# A nanobody against a PadR family regulator

The target is a PadR family transcriptional regulator from Candidatus Hadarchaeia.

Target sequence: MINGNQKWRANLGREMRRGFLSVLLLWILKKRGEPMYGYEIIQTIAKTTQGQWVPKAGTIYPILRRLESKGFVKSEWSSKSAGPSRRYYRITPEGREAERRILLEWKRHMSGFRDFLHDLLEVD

Starting nanobody, numbered sequentially along the chain: QVQLVESGGGLVQAGGSLRLSCAASERTSDDYSMGWFRQAPGKEREFVAAILWERGSTDYADSVKGRFTISRDNNKNTISLQMNSLKPEDTAVYYCAATEGGDLFSPPKLYDHWGQGTQVTVSS

Predicted structure:
Amino acid sequence: MINGNQKWRANLGREMRRGFLSVLLLWILKKRGEPMYGYEIIQTIAKTTQGQWVPKAGTIYPILRRLESKGFVKSEWSSKSAGPSRRYYRITPEGREAERRILLEWKRHMSGFRDFLHDLLEVD
Amino acid sequence: QVQLVESGGGLVQAGGSLRLSCAASERTSDDYSMGWFRQAPGKEREFVAAILWERGSTDYADSVKGRFTISRDNNKNTISLQMNSLKPEDTAVYYCAATEGGDLFSPPKLYDHWGQGTQVTVSS
Repeated sequence: MINGNQKWRANLGREMRRGFLSVLLLWILKKRGEPMYGYEIIQTIAKTTQGQWVPKAGTIYPILRRLESKGFVKSEWSSKSAGPSRRYYRITPEGREAERRILLEWKRHMSGFRDFLHDLLEVD
Repeated sequence: QVQLVESGGGLVQAGGSLRLSCAASERTSDDYSMGWFRQAPGKEREFVAAILWERGSTDYADSVKGRFTISRDNNKNTISLQMNSLKPEDTAVYYCAATEGGDLFSPPKLYDHWGQGTQVTVSS
């Protein structure tokens, strides 16, 4: 056995978090319905996870950048009259469709996987 | 791998000035945020000032507005903090911090990279 269970489980967890975070970001931008700046997105993730996870900027921004390069998100600079200039992000029509398809795939697979886990764990 | 090196700390009398510098070894994107934080003995690390690299937008803690000025030098990957009208309560270890992001962040937990700090002591 080349990999231990602990090492394999840690790697799987990281991959799942990265994939989940991409969908979470699209979902947040979709639900907001208006452009959000980065700190606001991070605060929303913290609220959505009930404070259990406050991601660093270095975690969020590379994903936002990748989503933008794929056309799922668009960003623009905006200056408020009294505040600093900020980069605002919004979901695109392509991003909304991508988020919807990914969630449908998750729903389909999770439904079967949930039934499997239910039988395996013998939940009453 | 970003490395941050602070310089310019020292001892100064109240009302005096100091200029801190922080050199970064590299930037991984144009959406880079850099800032200064400080920590007095027995206190939590607190925000002082931040700058968005691409746009030059700045933000300051209320306690230093009007006295401190953050600036950047694109050619040298360096930020500076000009500190004027120094007070004894400005005495602290000053840290340079950096992260990717299109926004100005004030919580220290959002920054990925930190310098080792430079001592600033303001005597009465």

Every structure here is modeled, and every statement about binding is a prediction drawn from those models, not a measurement.

## CDR2 and the end of CDR3

The first candidate, p.Asp59Thr/p.Leu110Gln, ranks better than the starting nanobody and becomes the template, the design on which further replacements are made. The start cannot be placed reliably on the target, but this candidate can. Its Gln110, in CDR3, lies against target Lys56 and hydrogen-bonds to the backbone of target Pro55 and Ala57, which a leucine side chain cannot do. Binder Thr59, in CDR2, has no consistent partner. The glutamine is thus the likelier contributor, though the two are not tested separately.

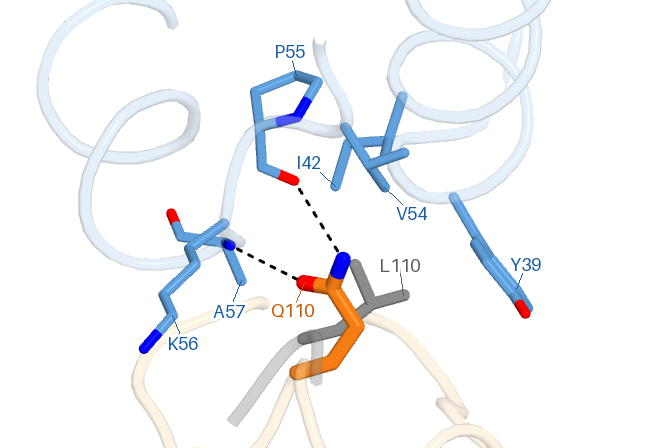
p.Leu110Gln near target Pro55, Lys56 and Ala57, with the old side chain gray, the new one orange and target residues blue. The close-ups each come from a single predicted structure, whose polar contacts are dashed; the text follows the consensus of the predictions, so the two can differ.

## Around the target's arginines and Trp77

With p.Asp31Thr/p.Asp103Glu, predicted affinity falls. In the template, CDR1's Asp31 forms salt bridges with target Arg65 and Arg87. CDR3's Asp103 pairs with target Arg86 and hydrogen-bonds to the backbone of target Gly38 and Tyr39. Threonine removes one charge and glutamate shifts the other, but the candidate has no dependable pose to show which matters.

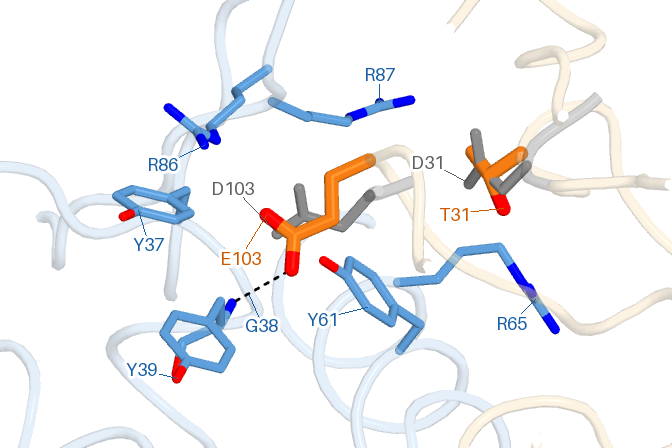
p.Asp31Thr/p.Asp103Glu with target Tyr39, Arg65, Arg86 and Arg87.

The candidate p.Arg55Thr/p.Thr99Arg ranks far worse, and its placement is uncertain. The template's Arg55, in CDR2, rests on target Trp77, while its Thr99, in CDR3, grazes target Ala57 and Gly58. Shortening the first may give up packing on the aromatic ring, and enlarging the second may crowd a helix.

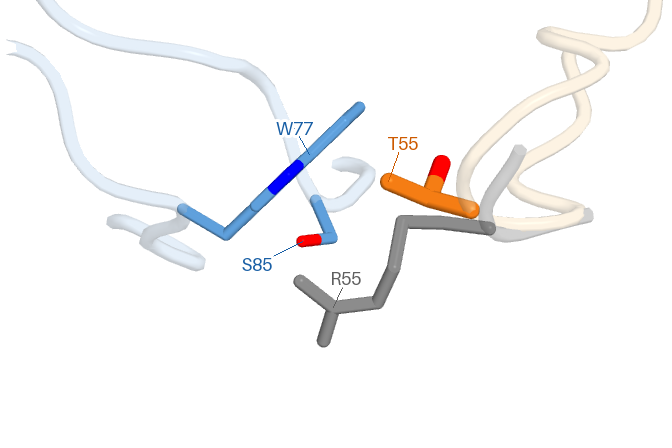
p.Arg55Thr overlaid on the template's pose, near target Trp77 and Ser85.

Predicted affinity also falls for p.Asp103Glu/p.Pro107Asp/p.Lys109Glu, which yields no reliable complex. Besides lengthening the acid that pairs with target Arg86, it removes binder Pro107 from target Tyr39 and reverses the charge of binder Lys109, which brushes target Val54 and Lys56. Losing a rigid, nonpolar ring from CDR3 is one plausible cost.

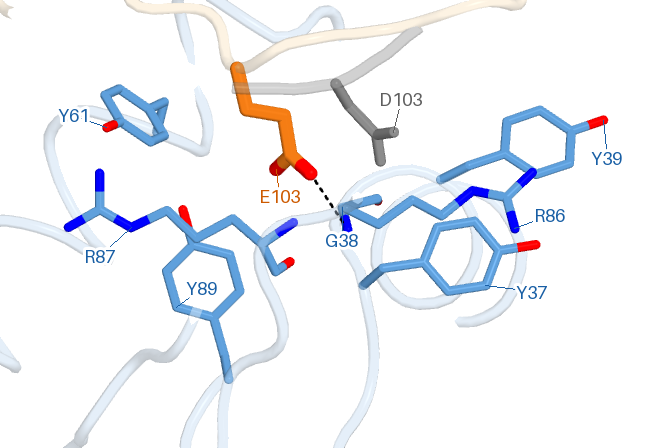
p.Asp103Glu among target Gly38, Tyr39, Tyr61 and Arg86.

For p.Asp31Phe/p.Thr99Ser, predicted affinity falls sharply. Phenylalanine cannot keep binder Asp31's salt bridges to target Arg65 and Arg87, and it adds bulk. Serine removes a methyl group from binder Thr99, which has little target contact but might support CDR3. Without a trustworthy pose, both explanations remain open.

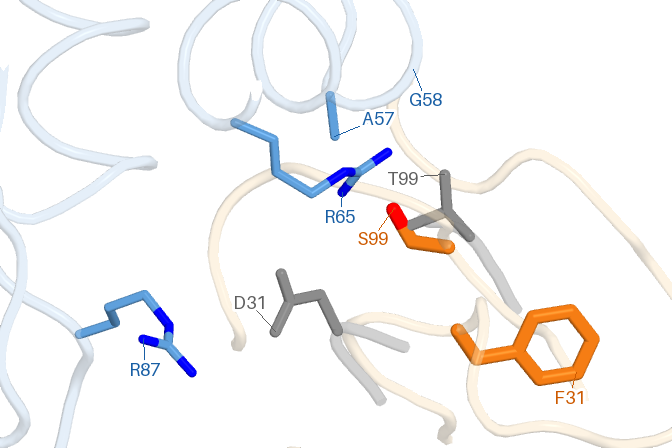
p.Asp31Phe/p.Thr99Ser overlaid on the template's pose, with target Ala57, Gly58, Arg65 and Arg87.

## CDR3 across Tyr39 and Tyr61

Next, p.Thr99Gly/p.Glu100Tyr/p.Phe105Leu ranks far worse and has no settled position. The template's Glu100 pairs with target Arg65, and its Phe105 packs against target Tyr39, Ile42, Ala57 and Tyr61. The candidate loses that charge and that aromatic ring, and glycine may loosen the loop as well. The template is retained.

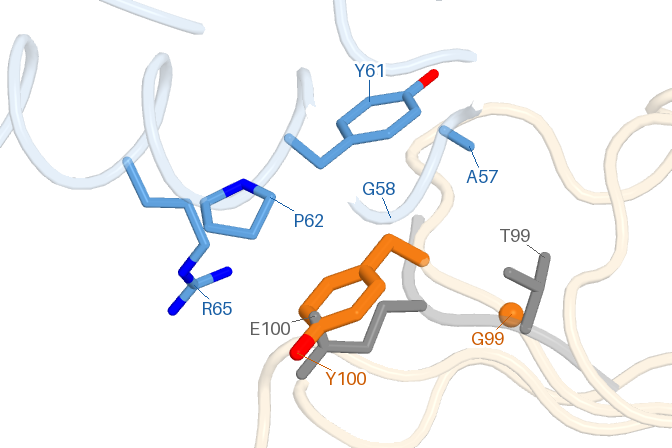
p.Thr99Gly/p.Glu100Tyr near target Ala57, Gly58, Pro62 and Arg65.

Predicted affinity rises with p.Gly102Ala/p.Ser106Leu, the new template. Binder Gly102 only skims target Tyr61, Trp77 and Arg87, whereas alanine packs against Trp77. Likewise, binder Leu106 leans on target Tyr39, which serine hardly reaches. Added nonpolar surface against aromatic rings probably explains the gain.

The surroundings adjust too. Binder Glu100 now meets target Pro62, and binder Phe105 meets target Pro84 and Arg86. Binder Asp31 loses its bridge to target Arg65, and binder Glu54 lets go of target Trp77 and Arg87, so a design can improve while shedding salt bridges.

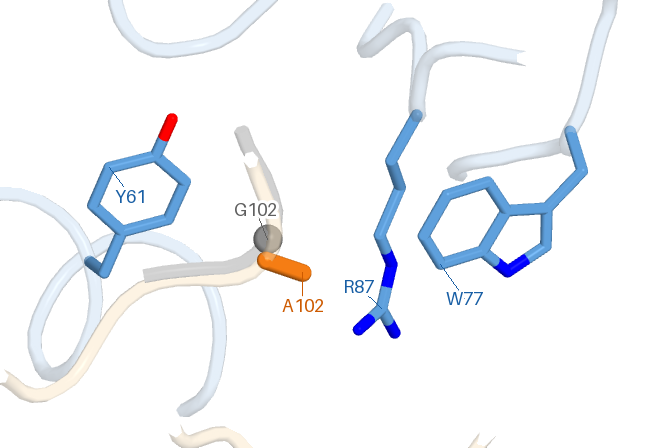
p.Gly102Ala beside target Tyr61, Trp77 and Arg87.

Predicted affinity holds about level with p.Asp103Glu/p.Lys109Ser, so the template stays. Binder Glu103 keeps the bridge to target Arg86 and adds hydrogen bonds to target Tyr61 and the Tyr39 backbone. Binder residue 109 bonds to target Lys56 through its own backbone with either side chain. The extra contacts bring no net benefit, but they show that glutamate can fit here.

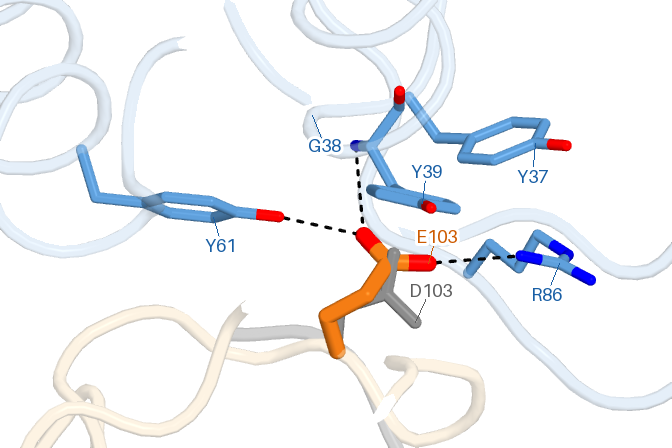
p.Asp103Glu with target Tyr39, Tyr61 and Arg86.

The pair p.Gly101Leu/p.Asp103Glu ranks far worse, with no credible pose. Since binder Glu103 has just been accommodated on this template, suspicion falls on the leucine. Binder Gly101 sits lightly against target Tyr61, and the loop may need either its small size or its backbone freedom.

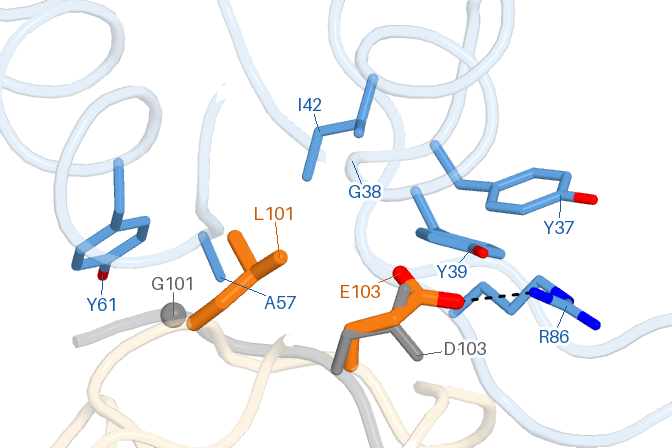
p.Gly101Leu/p.Asp103Glu near target Tyr39, Ile42, Tyr61 and Arg86.

A steep fall in predicted affinity follows p.Asp103Gly/p.Leu104Met, and the placement becomes unreliable. Glycine cannot form binder Asp103's salt bridge with target Arg86, while methionine changes the side chain resting on target Pro84. The missing acid is the more drastic chemical change and the likelier cause.

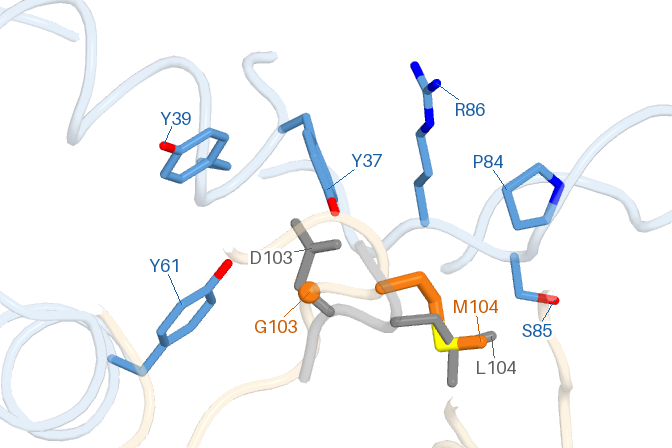
p.Asp103Gly/p.Leu104Met beside target Pro84, Ser85 and Arg86.

## The base of CDR3 near Lys56

The candidate p.Tyr111Asp/p.Asp112Gln ranks far worse and cannot be positioned with confidence. In the template, binder Tyr111 and Asp112 only brush target Lys56, with Asp112 also near target Gly58. Such faint contacts do not explain so large a loss.

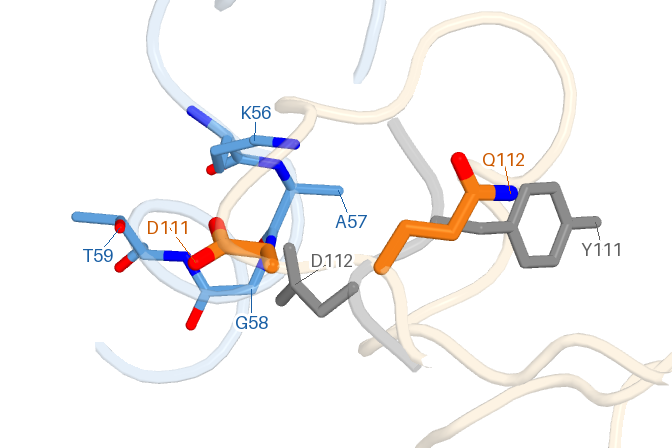
p.Tyr111Asp/p.Asp112Gln overlaid on the template's pose, near target Lys56, Ala57 and Gly58.

With p.Tyr111Asp/p.Asp112Leu, predicted affinity again falls a long way and no firm pose emerges. A polar and a nonpolar residue at binder position 112 thus fare alike. Both candidates lose Tyr111 and Asp112, either of which may help shape CDR3 from its base.

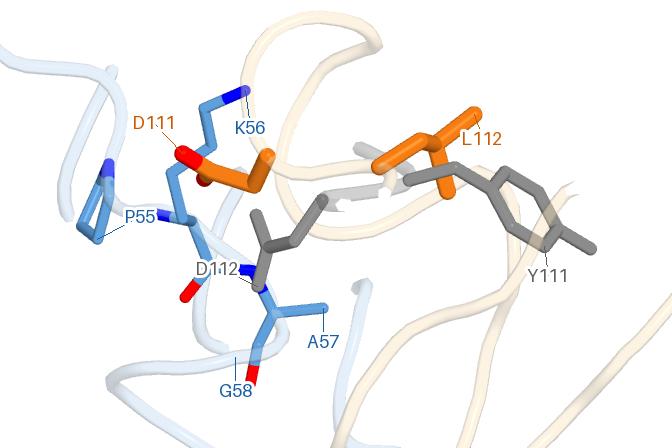
p.Tyr111Asp/p.Asp112Leu overlaid on the template's pose, near target Pro55, Lys56 and Gly58.

## The Pro62 helix and the Trp77 strand

The replacements p.Arg55Ala/p.Glu100Lys rank worse than the template. Alanine scarcely reaches target Trp77, where binder Arg55 packs. Binder Lys100 still meets target Pro62 but brings positive charge to a helix bearing Arg65, and binder Asp31 loses its bridge to target Arg87. Reduced packing and charge repulsion could both contribute.

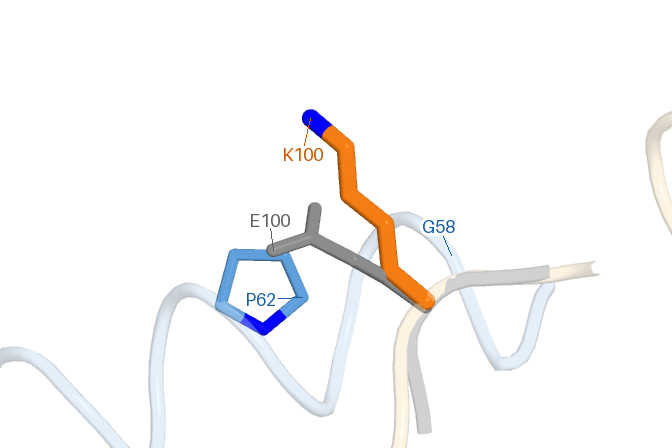
p.Glu100Lys beside target Gly58 and Pro62.

Predicted affinity is essentially unchanged by p.Ala102Pro/p.Asp103Glu, which is not kept. Binder Pro102 extends alanine's packing from target Trp77 to Tyr61 and Arg87. Binder Glu103 holds target Arg86 while bonding to Tyr61 and the Gly38 and Tyr39 backbone. Elsewhere, binder Asp31 regains target Arg65 and binder Glu100 leaves target Pro62. Once more, richer contacts do not guarantee a better rank.

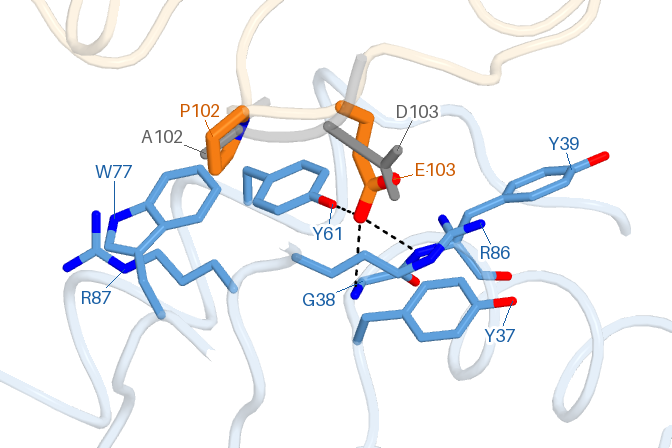
p.Ala102Pro/p.Asp103Glu among target Tyr39, Tyr61, Trp77, Arg86 and Arg87.

For p.Asp31Leu/p.Arg55Lys/p.Glu100His, predicted affinity falls. Binder Leu31 exchanges the bridge to target Arg87 for glancing contact with Trp77, Arg87 and Tyr89. Binder Lys55 still lies on target Trp77, and binder His100 packs on target Gly58 instead of Pro62. Removing both acids near an arginine-rich surface may outweigh a new bond from binder Asp103 to the target's Tyr39 backbone.

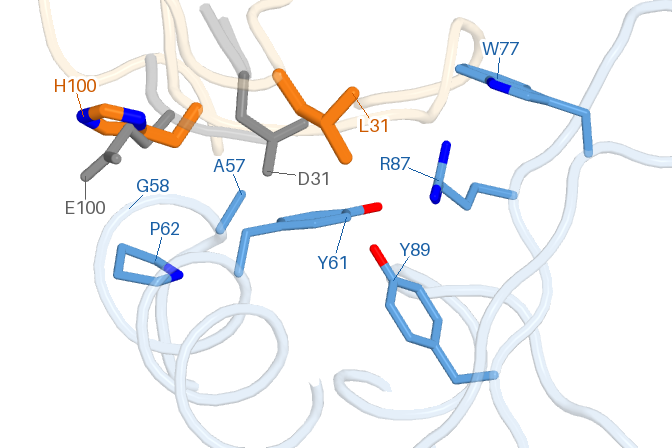
p.Asp31Leu/p.Glu100His with target Gly58, Pro62, Trp77, Arg87 and Tyr89.

The candidate p.Leu52Phe/p.Glu100Lys also ranks worse. Both positions keep their partners, binder Phe52 in CDR2 on target Trp77 and binder Lys100 on target Pro62. Binder Asp31 and Glu54 gain bridges to target Arg65 and Arg87, respectively, but binder Asp103 and Leu104 release target Arg86 and Pro84. Every candidate replacing Glu100 ranks worse, suggesting that its charge is useful, although it is never replaced alone.

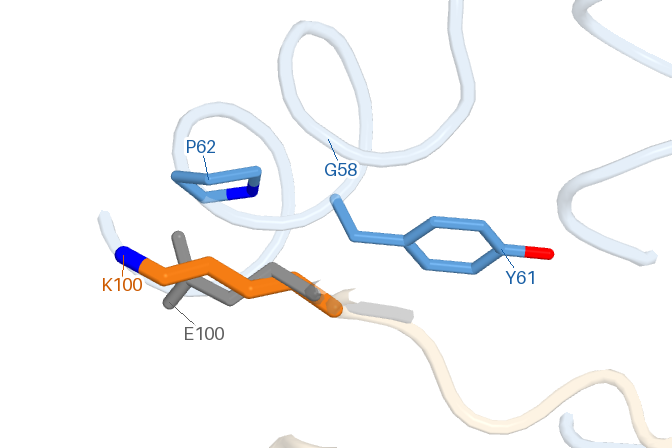
p.Glu100Lys near target Gly58, Tyr61 and Pro62.

## CDR1 and the loops at Ser85 and Lys56

Predicted affinity rises with p.Asp31Thr/p.Asp103Glu/p.Leu104Thr, and all three enter the template. Binder Thr31 trades the bridge to target Arg87 for a hydrogen bond to Arg65. Binder Glu103 keeps target Arg86 and bonds to Tyr61 and the Tyr39 backbone. Where leucine rests on target Pro84, binder Thr104 hydrogen-bonds to the backbone of target Ser85, partly through its own main chain. Binder Ala102 adds packing on target Tyr61 and a main-chain bond with Arg87, while binder Phe105 leaves target Arg86.

CDR3 now pairs backbone to backbone with the target, a plausible source of the gain. The first two replacements rank worse on the earlier template, so their value seems to depend on context, perhaps Thr104 or the intervening Ala102 and Leu106.

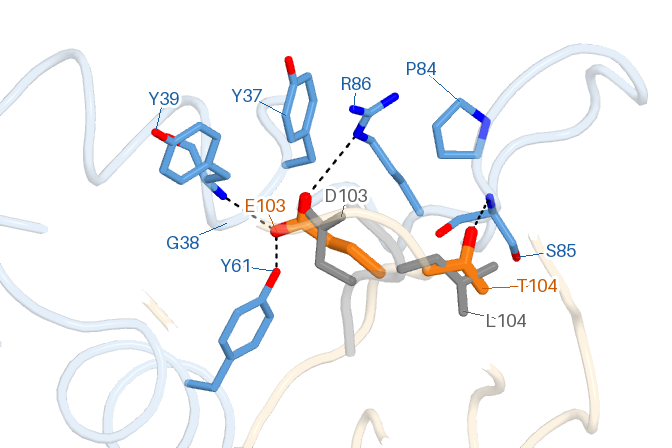
p.Asp103Glu/p.Leu104Thr with target Tyr39, Tyr61, Pro84, Ser85 and Arg86.

The candidate p.Thr28Ile/p.Lys109Ser ranks better and is adopted. Binder position 28, in CDR1, has no lasting target contact before or after. Binder Ser109 bonds through its backbone to target Lys56, which lysine only brushes in this template, and binder Thr59 now packs on target Pro84. Removing a positive charge near Lys56 may help, but Ser109 also appears in an earlier candidate with no net change, so the cause is uncertain.

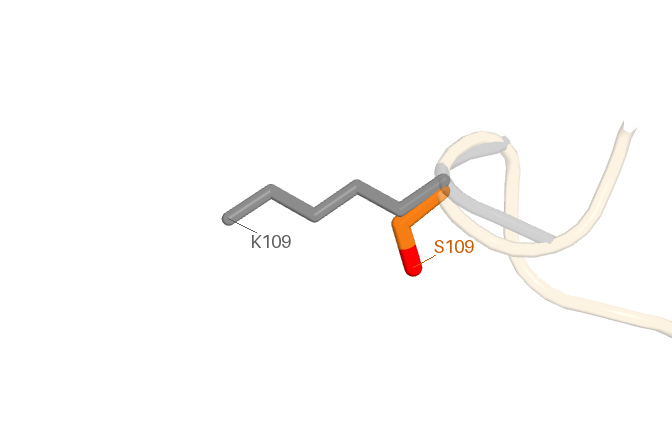
p.Lys109Ser, with no target residue near enough to be drawn.

## The whole interface

This last template is the best design overall and ranks far better than the start, with a confidently modeled interface. It carries p.Thr28Ile/p.Asp31Thr/p.Asp59Thr/p.Gly102Ala/p.Asp103Glu/p.Leu104Thr/p.Ser106Leu/p.Lys109Ser/p.Leu110Gln.

Final sequence: QVQLVESGGGLVQAGGSLRLSCAASERISDTYSMGWFRQAPGKEREFVAAILWERGSTTYADSVKGRFTISRDNNKNTISLQMNSLKPEDTAVYYCAATEGAETFLPPSQYDHWGQGTQVTVSS

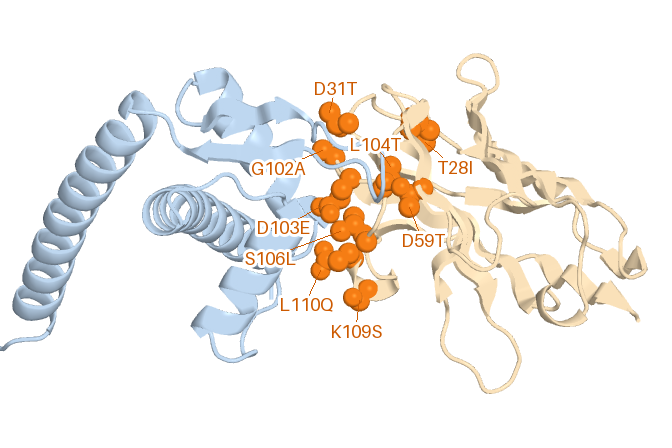
The final complex, with the target pale blue, the binder pale orange and side chains that differ from the start as orange spheres.

The predictions favor an interface carried mainly by CDR3. At its center, binder position 103 suits an acid that reaches target Arg86, with glutamate also bonding to Tyr39 and Tyr61. Beside it, the models favor a compact nonpolar residue at 102 against target Tyr61, Trp77 and Arg87, and threonine at 104 along the target's Ser85 backbone. Binder Phe105 covers target Pro84, while binder Leu106 and Pro107 cover target Tyr39. Binder Gln110 supplies an amide for the backbone of target Pro55 and Ala57, with binder Ser109 alongside at target Lys56.

At the edges, the predictions favor binder Leu52 and a long side chain such as Arg55 on target Trp77, Glu100 near target Pro62, and a small polar or acidic residue at 31 near target Arg65. They argue against bulk at binder position 101, large nonpolar residues at 31, positive charge at 100, loss of the acid at 103, and disturbing Thr99, Tyr111 or Asp112. Because every candidate combines replacements, these preferences are inferences about residues working together.